The starting design was a nanobody modelled against the S1 RNA-binding domain of a Staphylococcus transcription accessory protein. It sat on a helix and the adjoining loop, with CDR2 over an acidic patch and CDR3 reaching along the loop.

Target: MGAKTFEQSIGFLRIVDGSEPLDNTSIHPESYKVTYQLLDKLGFGGNDLGSDALKAKLNSLDMDELAIELQVGVPTLEDIIKSLKAPNRESKGRV

Starting design: QVQLQESGGGLVQAGSSLRLACAATGSSISGYIMGWYRQAPGKQRGMVAIITRRGRPMYADSVKGRFTISRDNAKNTVYLQMNSLKPEDTATYYCHAFSPDYEEFDPDENGYWGQGTQVTVSS

The predicted pose of the binder on its target:
Amino acid sequence: MGAKTFEQSIGFLRIVDGSEPLDNTSIHPESYKVTYQLLDKLGFGGNDLGSDALKAKLNSLDMDELAIELQVGVPTLEDIIKSLKAPNRESKGRV
Amino acid sequence: QVQLQESGGGLVQAGSSLRLACAATGSSISGYIMGWYRQAPGKQRGMVAIITRRGRPMYADSVKGRFTISRDNAKNTVYLQMNSLKPEDTATYYCHAFSPDYEEFDPDENGYWGQGTQVTVSS
Repeated sequence: MGAKTFEQSIGFLRIVDGSEPLDNTSIHPESYKVTYQLLDKLGFGGNDLGSDALKAKLNSLDMDELAIELQVGVPTLEDIIKSLKAPNRESKGRV
Repeated sequence: QVQLQESGGGLVQAGSSLRLACAATGSSISGYIMGWYRQAPGKQRGMVAIITRRGRPMYADSVKGRFTISRDNAKNTVYLQMNSLKPEDTATYYCHAFSPDYEEFDPDENGYWGQGTQVTVSS
């Protein structure tokens, strides 16, 4: 399946053969790699999504520093962080 | 748009200190990620230090503990204090201003550069 998701695509539904924790977020699949790099840098993994510990850490970050370390733009990073702090949203194409 | 002018370079002995300054005009530096880069003849330009809008510094490994970047937004100036200078620090030092609104952090493609100031460290 391509990089498009149900939220931003022509409505394709994909059955994921394994558990992908980020499929339960608003994050685009194109950003999954950098999102896991962010989580790893902070000492977290996919099983920490939505935790109070992760939210607290995300609230303490310098966006410029993190963007430079991850080699992404600040607007992209802000969108990822907003999605990681949000409550779990409706699953993309899961039954 | 911002214009940048470096000063404070010179010829010094190994072990000496220098303080570089980067004076900005045209725009306030408060909205920019500011940095110092250096290039020796025949080498690629490399990051030396970056300072975020909130004042958090980041350094290349080769200068950690010896160099300190700072910003004074009221004077529209960025500084690089260089201590314990070594011959391998010899380079042209460039000030850089990067707008964080770009989707990619790529200082070579985006932002504003000064004309450079030469630092030469003799053994």

Residues are numbered sequentially along each chain, without an antibody numbering scheme. All structures and effects on binding described here came from prediction, and none from experiment.

In CDR2, T52 hydrogen-bonded to target D62, while R53 and R56 formed salt bridges with target D64 and E65, respectively. Binder residues I33, I50, M58 and F105 gathered around the hydrophobic target I68. In CDR3, P100 rested on target V74, and E103 hydrogen-bonded to target G73 and T76. Each design was compared with the reference, the best design up to that point, which was initially the starting design.

## Design 1: P100F+E104Q+F105K

The CDR3 mutations P100F+E104Q+F105K underperformed in silico. F100 still lay against target V74, but K105 gave up target I68 and only grazed Q71, and Q104 made no steady contact. Binder R53 also stopped packing against target D64, and E103 lost its backbone bond to target G73. No single mutation could be blamed.

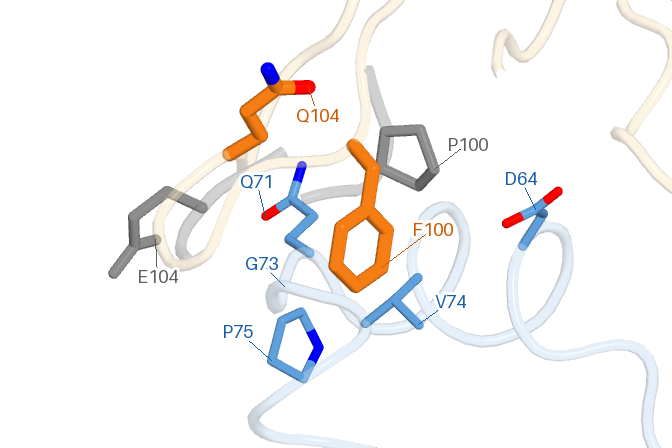
P100F and E104Q near target Q71, G73 and V74, with old side chains in gray, new ones in orange and target residues in blue. Each close-up shows one of several predicted models, with close polar atoms joined by dashes; only those that persist from model to model count as bonds in the text.

## Design 2: E104Y

E104Y left predicted binding about the same. The glutamate had only brushed target G73, whereas the tyrosine settled against target Q71. An extra contact need not bring a gain, and the mutation was not kept.

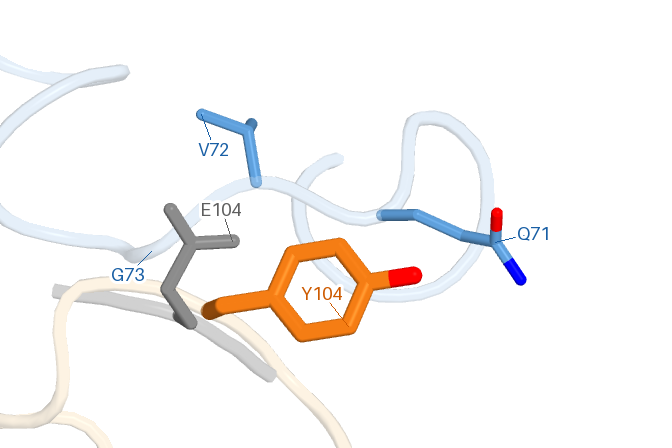
E104Y beside target Q71, V72 and G73.

## Design 3: P100R

With P100R, the nanobody was expected to be a weaker binder. Arginine preserved the contact with target V74 and added a salt bridge to target E78. Placing a charge beside a hydrophobic side chain may have cost more than the bridge returned.

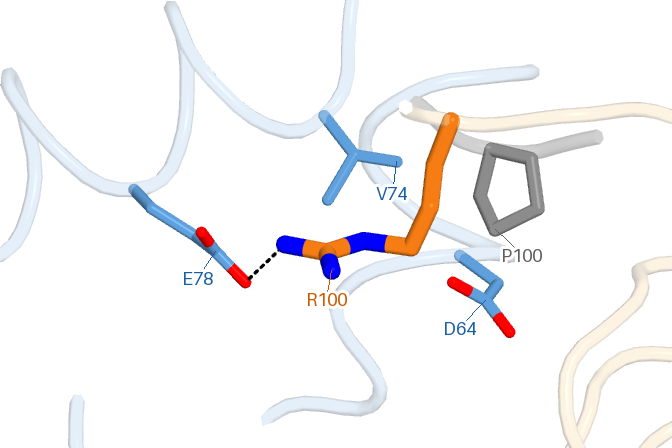
P100R with target D64, V74 and E78.

## Design 4: T52R

T52R underperformed by a wide margin in silico. The small CDR2 threonine had nestled among target D62, D64 and E65, and the mutant could not be placed with confidence. Although arginine complements these acids in charge, it was probably too long for the space.

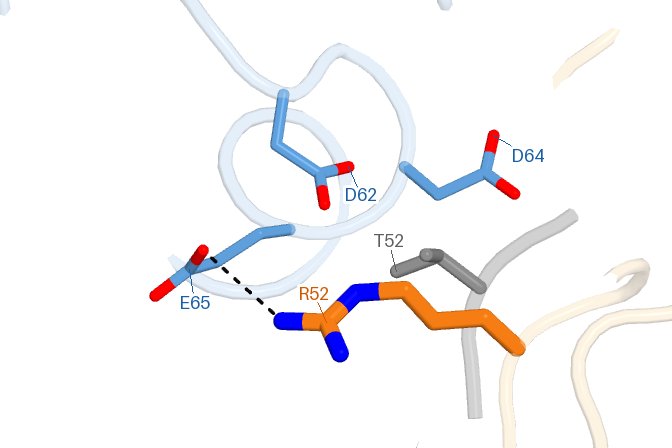
T52R among target D62, D64 and E65.

## Design 5: T52A+R53K+R56Y

T52A+R53K+R56Y was expected to be a much weaker binder. No reliable pose emerged. Together, the mutations removed the hydroxyl facing target D62 and both arginines paired with target D64 and E65, so the polar network of CDR2 had plausibly been disrupted.

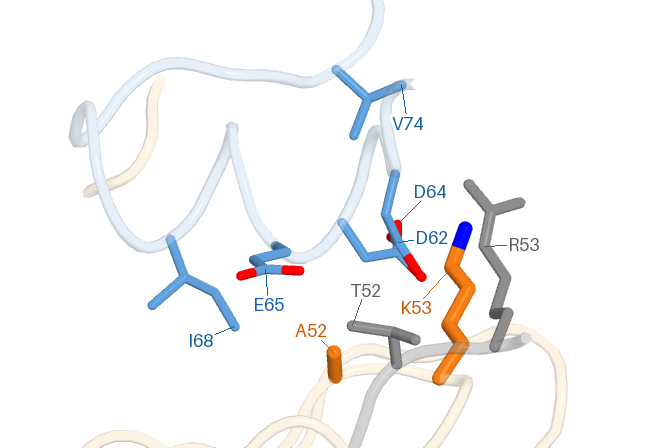
T52A and R53K near target D62, D64, E65 and I68.

## Design 6: I50R

I50R performed on a par with the reference in silico and was not adopted. Arginine leaned on target I68 as isoleucine had, presumably through its aliphatic stem. Binder E103 lost its backbone bond to target G73 without evident penalty.

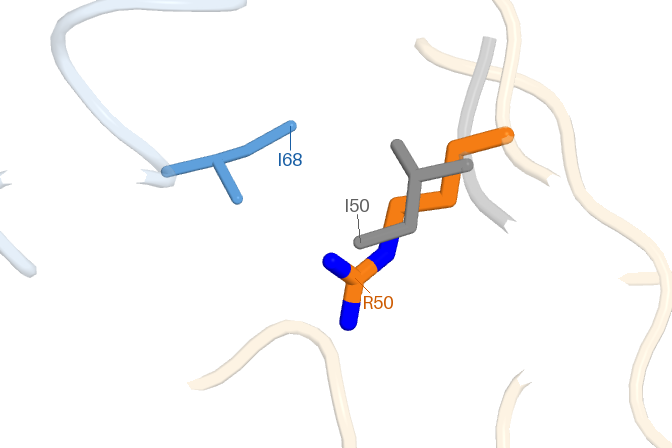
I50R next to target I68.

## Design 7: F105I

F105I gave what was expected to be a weaker binder. The CDR3 side chain left target I68 and instead touched A67, Q71, V72 and G73. Spreading over more neighbours did not help, which suggested that an aromatic ring suited this surface better than a branched aliphatic group.

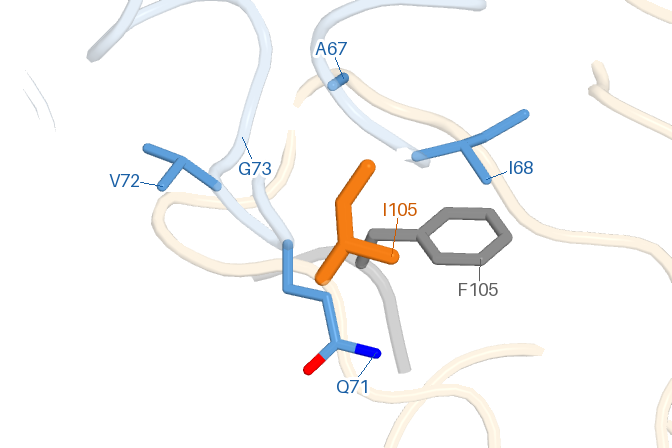
F105I with target A67, I68, Q71, V72 and G73.

## Design 8: I50K

I50K made no appreciable difference in silico, so the reference stood. Lysine, too, maintained the contact with target I68. Position 50 thus tolerated both long basic residues, perhaps because their methylene groups could stand in for isoleucine.

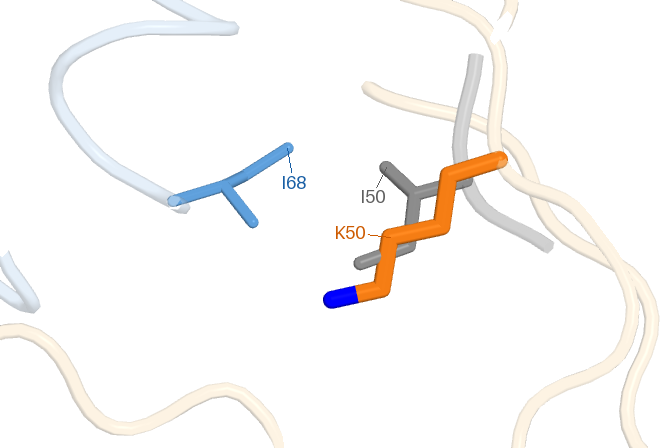
I50K next to target I68.

## Design 9: G31S+E103Y+F105Y

G31S+E103Y+F105Y outperformed the starting design in silico and became the reference. Y103 retained the backbone bond to target G73, lay against P75 and T76, and hydrogen-bonded to T76 and D79. Y105 held target I68 while extending to A67, Q71 and V72. In CDR1, S31 made no steady contact, like the glycine before it.

Tyrosine offers a broad ring and a hydroxyl that can donate a hydrogen bond to aspartate, which glutamate would repel. The tyrosines were therefore the likely contributors, although none of these mutations was tested alone.

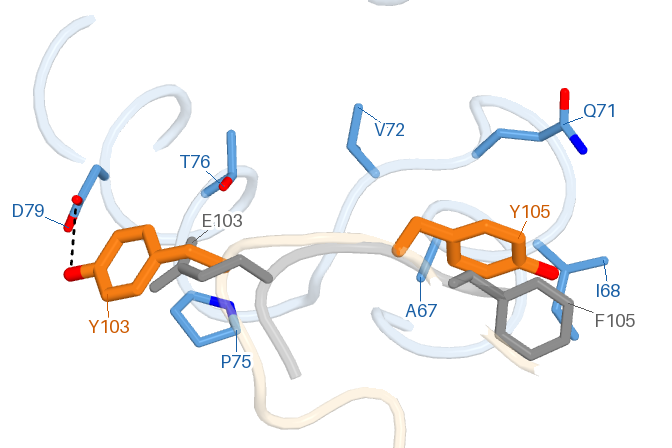
E103Y and F105Y with target A67, I68, Q71, V72, P75, T76 and D79.

## Design 10: M58F+Y103D+E104Y

M58F+Y103D+E104Y fell far below the new reference in silico. F58 covered target E65 and I68 as methionine had, and Y104 only skimmed target V72 and G73. D103 kept just the backbone bond to target G73, losing P75, T76 and D79. Exchanging a ring for a negative charge near target D79 was a plausible cause, though binder T52 and Y105 also lost contacts.

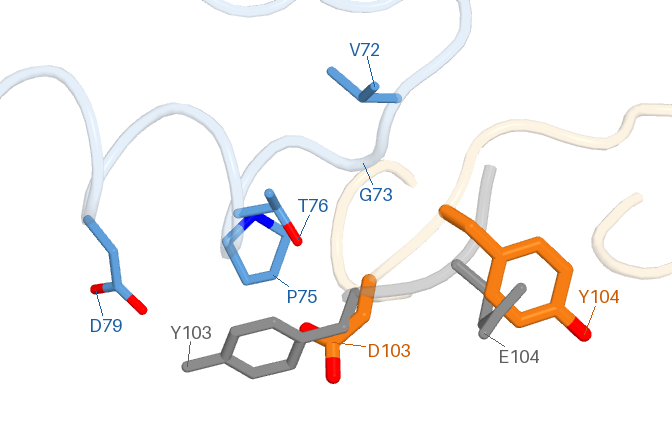
Y103D and E104Y near target G73, P75, T76 and D79.

## Design 11: R53K+Y102F+Y105N

Much weaker binding was expected of R53K+Y102F+Y105N. Its position on the target was uncertain, leaving only the old contacts as a guide. R53 had paired with target D64, Y105 had covered the stretch from target A67 to V72, and Y102 had been peripheral. Lysine preserves charge but lacks arginine's hydrogen-bonding geometry, and asparagine offers little hydrophobic surface.

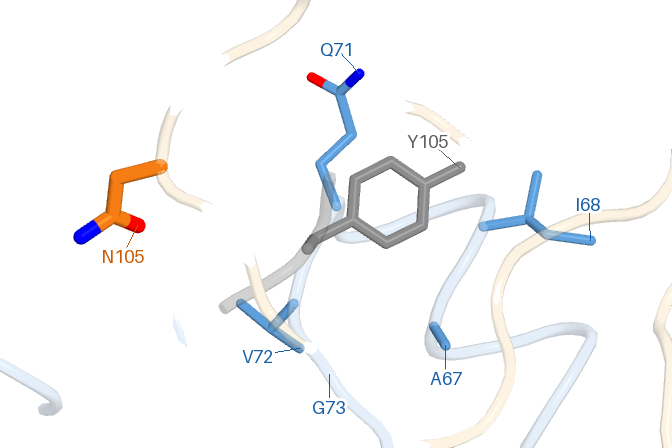
Y105N laid onto the reference pose, near target A67, I68, Q71 and V72.

## Design 12: P100G+Y103D+Y105A

P100G+Y103D+Y105A underperformed severely in silico. The model found no convincing binding mode. In the reference, P100 had met target V74 through both packing and a backbone hydrogen bond. Replacing it with flexible glycine while removing both rings probably left CDR3 with little to hold the target.

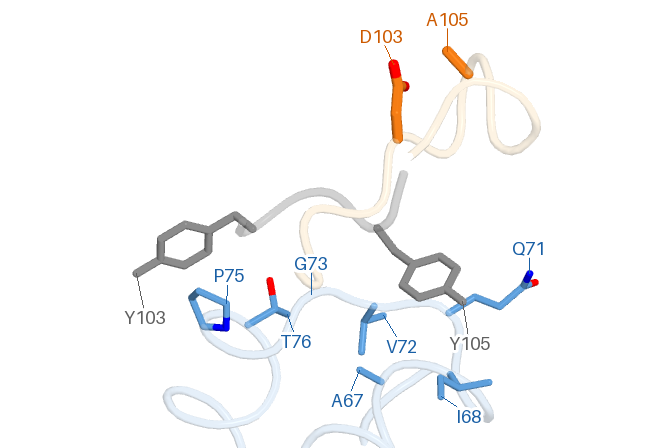
Y103D and Y105A laid onto the reference pose, near target I68, Q71, P75 and T76.

## Design 13: R54M+R56H+Y103I

R54M+R56H+Y103I was expected to be a weaker binder. M54 stayed against target D62 but lost arginine's hydrogen bond to the target L61 backbone. H56 reached target E65 with a hydrogen bond in place of the salt bridge. I103, like aspartate earlier, kept only the bond to target G73. With both loops shedding interactions, the cost could not be apportioned.

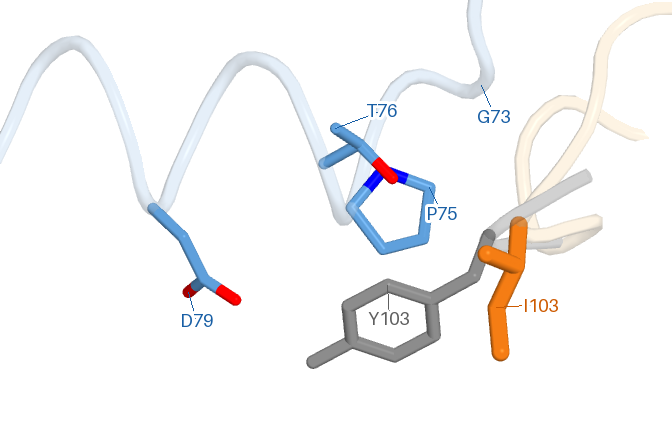
Y103I with target G73, P75, T76 and D79.

## Design 14: R54S+R56P+Y105R

In silico, R54S+R56P+Y105R greatly underperformed the reference. No dependable complex was predicted. The mutations stripped two positive charges from beside target D62 and E65 and introduced one where tyrosine had met a largely nonpolar surface. Proline may also have distorted CDR2.

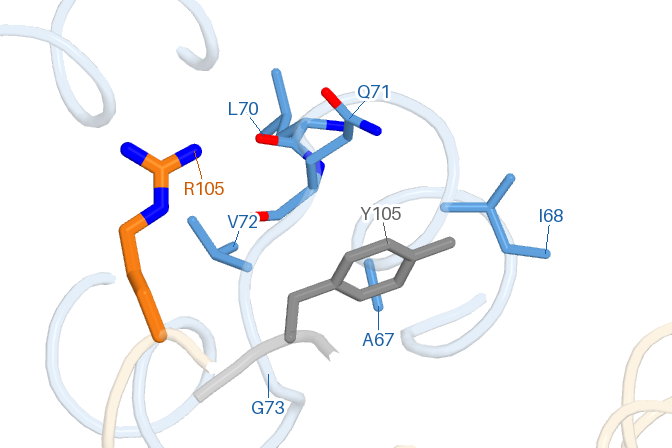
Y105R laid onto the reference pose, near target A67, I68, Q71 and V72.

## Design 15: R53K+R54V+Y105S

R53K+R54V+Y105S was likewise expected to be a far weaker binder. It too lacked a trustworthy pose. The arginines facing target D64 and D62 were gone, as was the ring over target I68. Because R53K always came with other mutations, its own effect remained unknown.

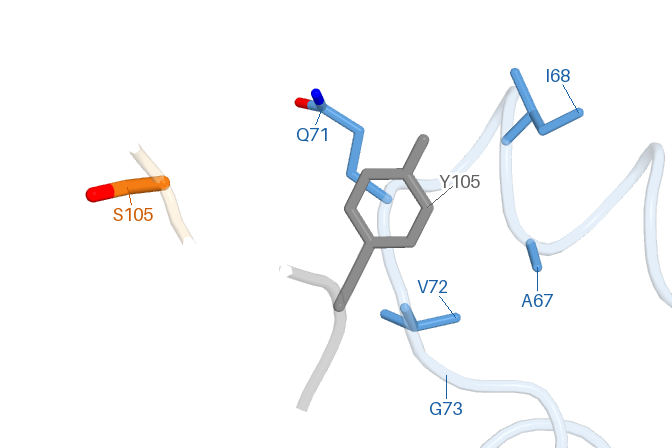
Y105S laid onto the reference pose, near target A67, I68, Q71 and V72.

## Design 16: P100L

P100L was expected to be a stronger binder and became the reference, carrying G31S+E103Y+F105Y forward. Leucine preserved the backbone bond to target V74 but shifted its packing from V74 to A67. Meanwhile, Y105 withdrew from target A67 and I68, and Y103 lost its backbone bond to target G73.

The gain came despite these losses. A medium-sized aliphatic side chain may have fitted this nonpolar spot better than proline, without the charge of arginine or the bulk of phenylalanine.

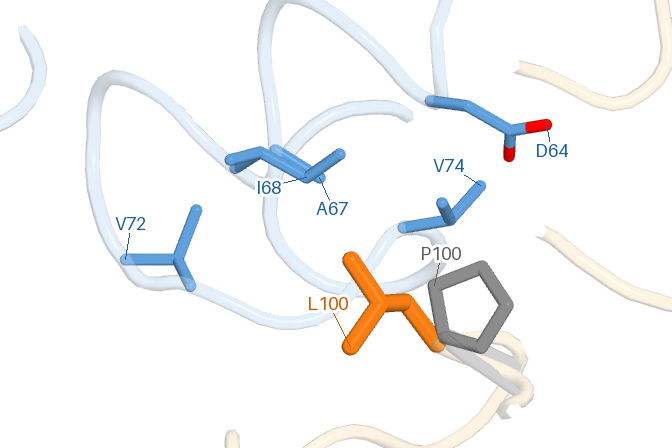
P100L with target D64, A67, I68, V72 and V74.

## Design 17: T52S+E104K+E109R

T52S+E104K+E109R underperformed the updated reference heavily in silico. S52 still hydrogen-bonded to target D62 and touched D64, but no longer packed against D62 or E65. K104 gained target Q71 and V72, while R109 made no steady contact. Losing threonine's methyl group may have loosened CDR2, but the contacts did not fully explain so large a drop.

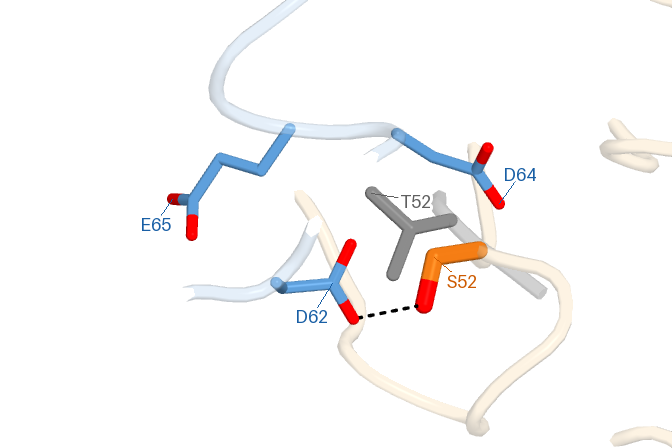
T52S among target D62, D64 and E65.

## Design 18: R54Y

R54Y alone yielded what was expected to be a much weaker binder. In this reference the arginine only grazed target D62, and the tyrosine only grazed target D64. The larger changes lay next door: binder T52 lost its hold on target D62 and E65. New contacts elsewhere, including a salt bridge from R56 to target D62, did not compensate. R54 probably helped position CDR2 on the acidic patch.

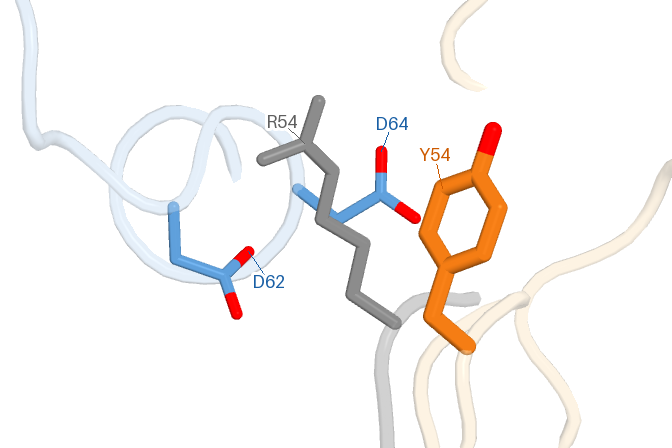
R54Y near target D62 and D64.

## Design 19: T52S+E104K+P107E

T52S+E104K+P107E trailed far behind the reference in silico. S52 retained only its contact with target D64, this time losing the hydrogen bond to D62 as well. K104 brushed target G73, and E107 had no steady partner. Added contacts from binder L100 and Y103 did not rescue the design. It shared both T52S and E104K with design 17, so their effects could not be separated.

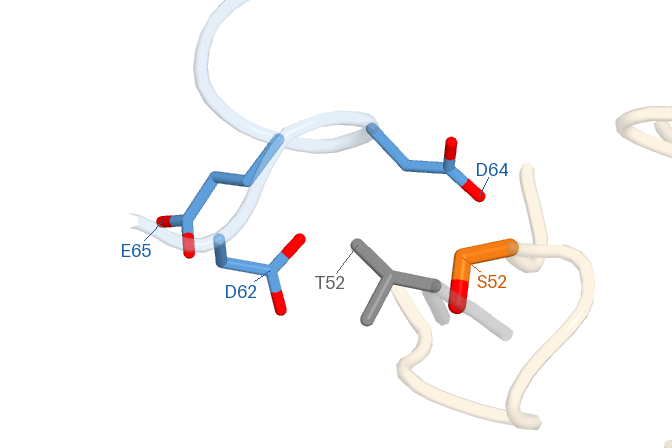
T52S with target D62, D64 and E65.

## What the target wants

The best design overall was design 16, carrying G31S+P100L+E103Y+F105Y. It outperformed the starting design in silico, with a moderately confident predicted interface.

Final design: QVQLQESGGGLVQAGSSLRLACAATGSSISSYIMGWYRQAPGKQRGMVAIITRRGRPMYADSVKGRFTISRDNAKNTVYLQMNSLKPEDTATYYCHAFSLDYYEYDPDENGYWGQGTQVTVSS

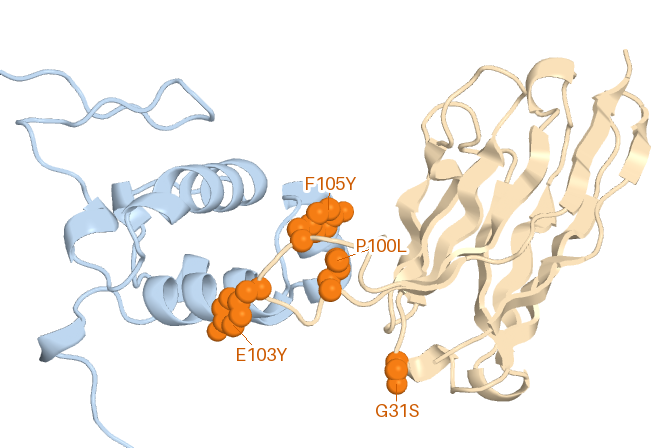
The final complex, with the target in pale blue, the binder in pale orange and side chains that differ from the start as orange spheres.

At the acidic patch formed by target D62, D64 and E65, the predictions favored a compact hydrogen-bonding threonine at binder position 52 and arginines at 53, 54 and 56. Every design that altered this set underperformed, although only T52R and R54Y were tested alone. Target I68 was covered by the hydrophobic binder residues I33, I50 and M58, with position 50 also tolerating lysine or arginine.

In CDR3, the predictions favored leucine at 100 against target A67, tyrosine at 103 across target P75, T76 and D79, and an aromatic ring at 105 beside target Q71 and V72. They argued against a long side chain at 52, arginine at 100, and the loss of either ring. Adding a contact or a salt bridge was not enough by itself to improve predicted binding.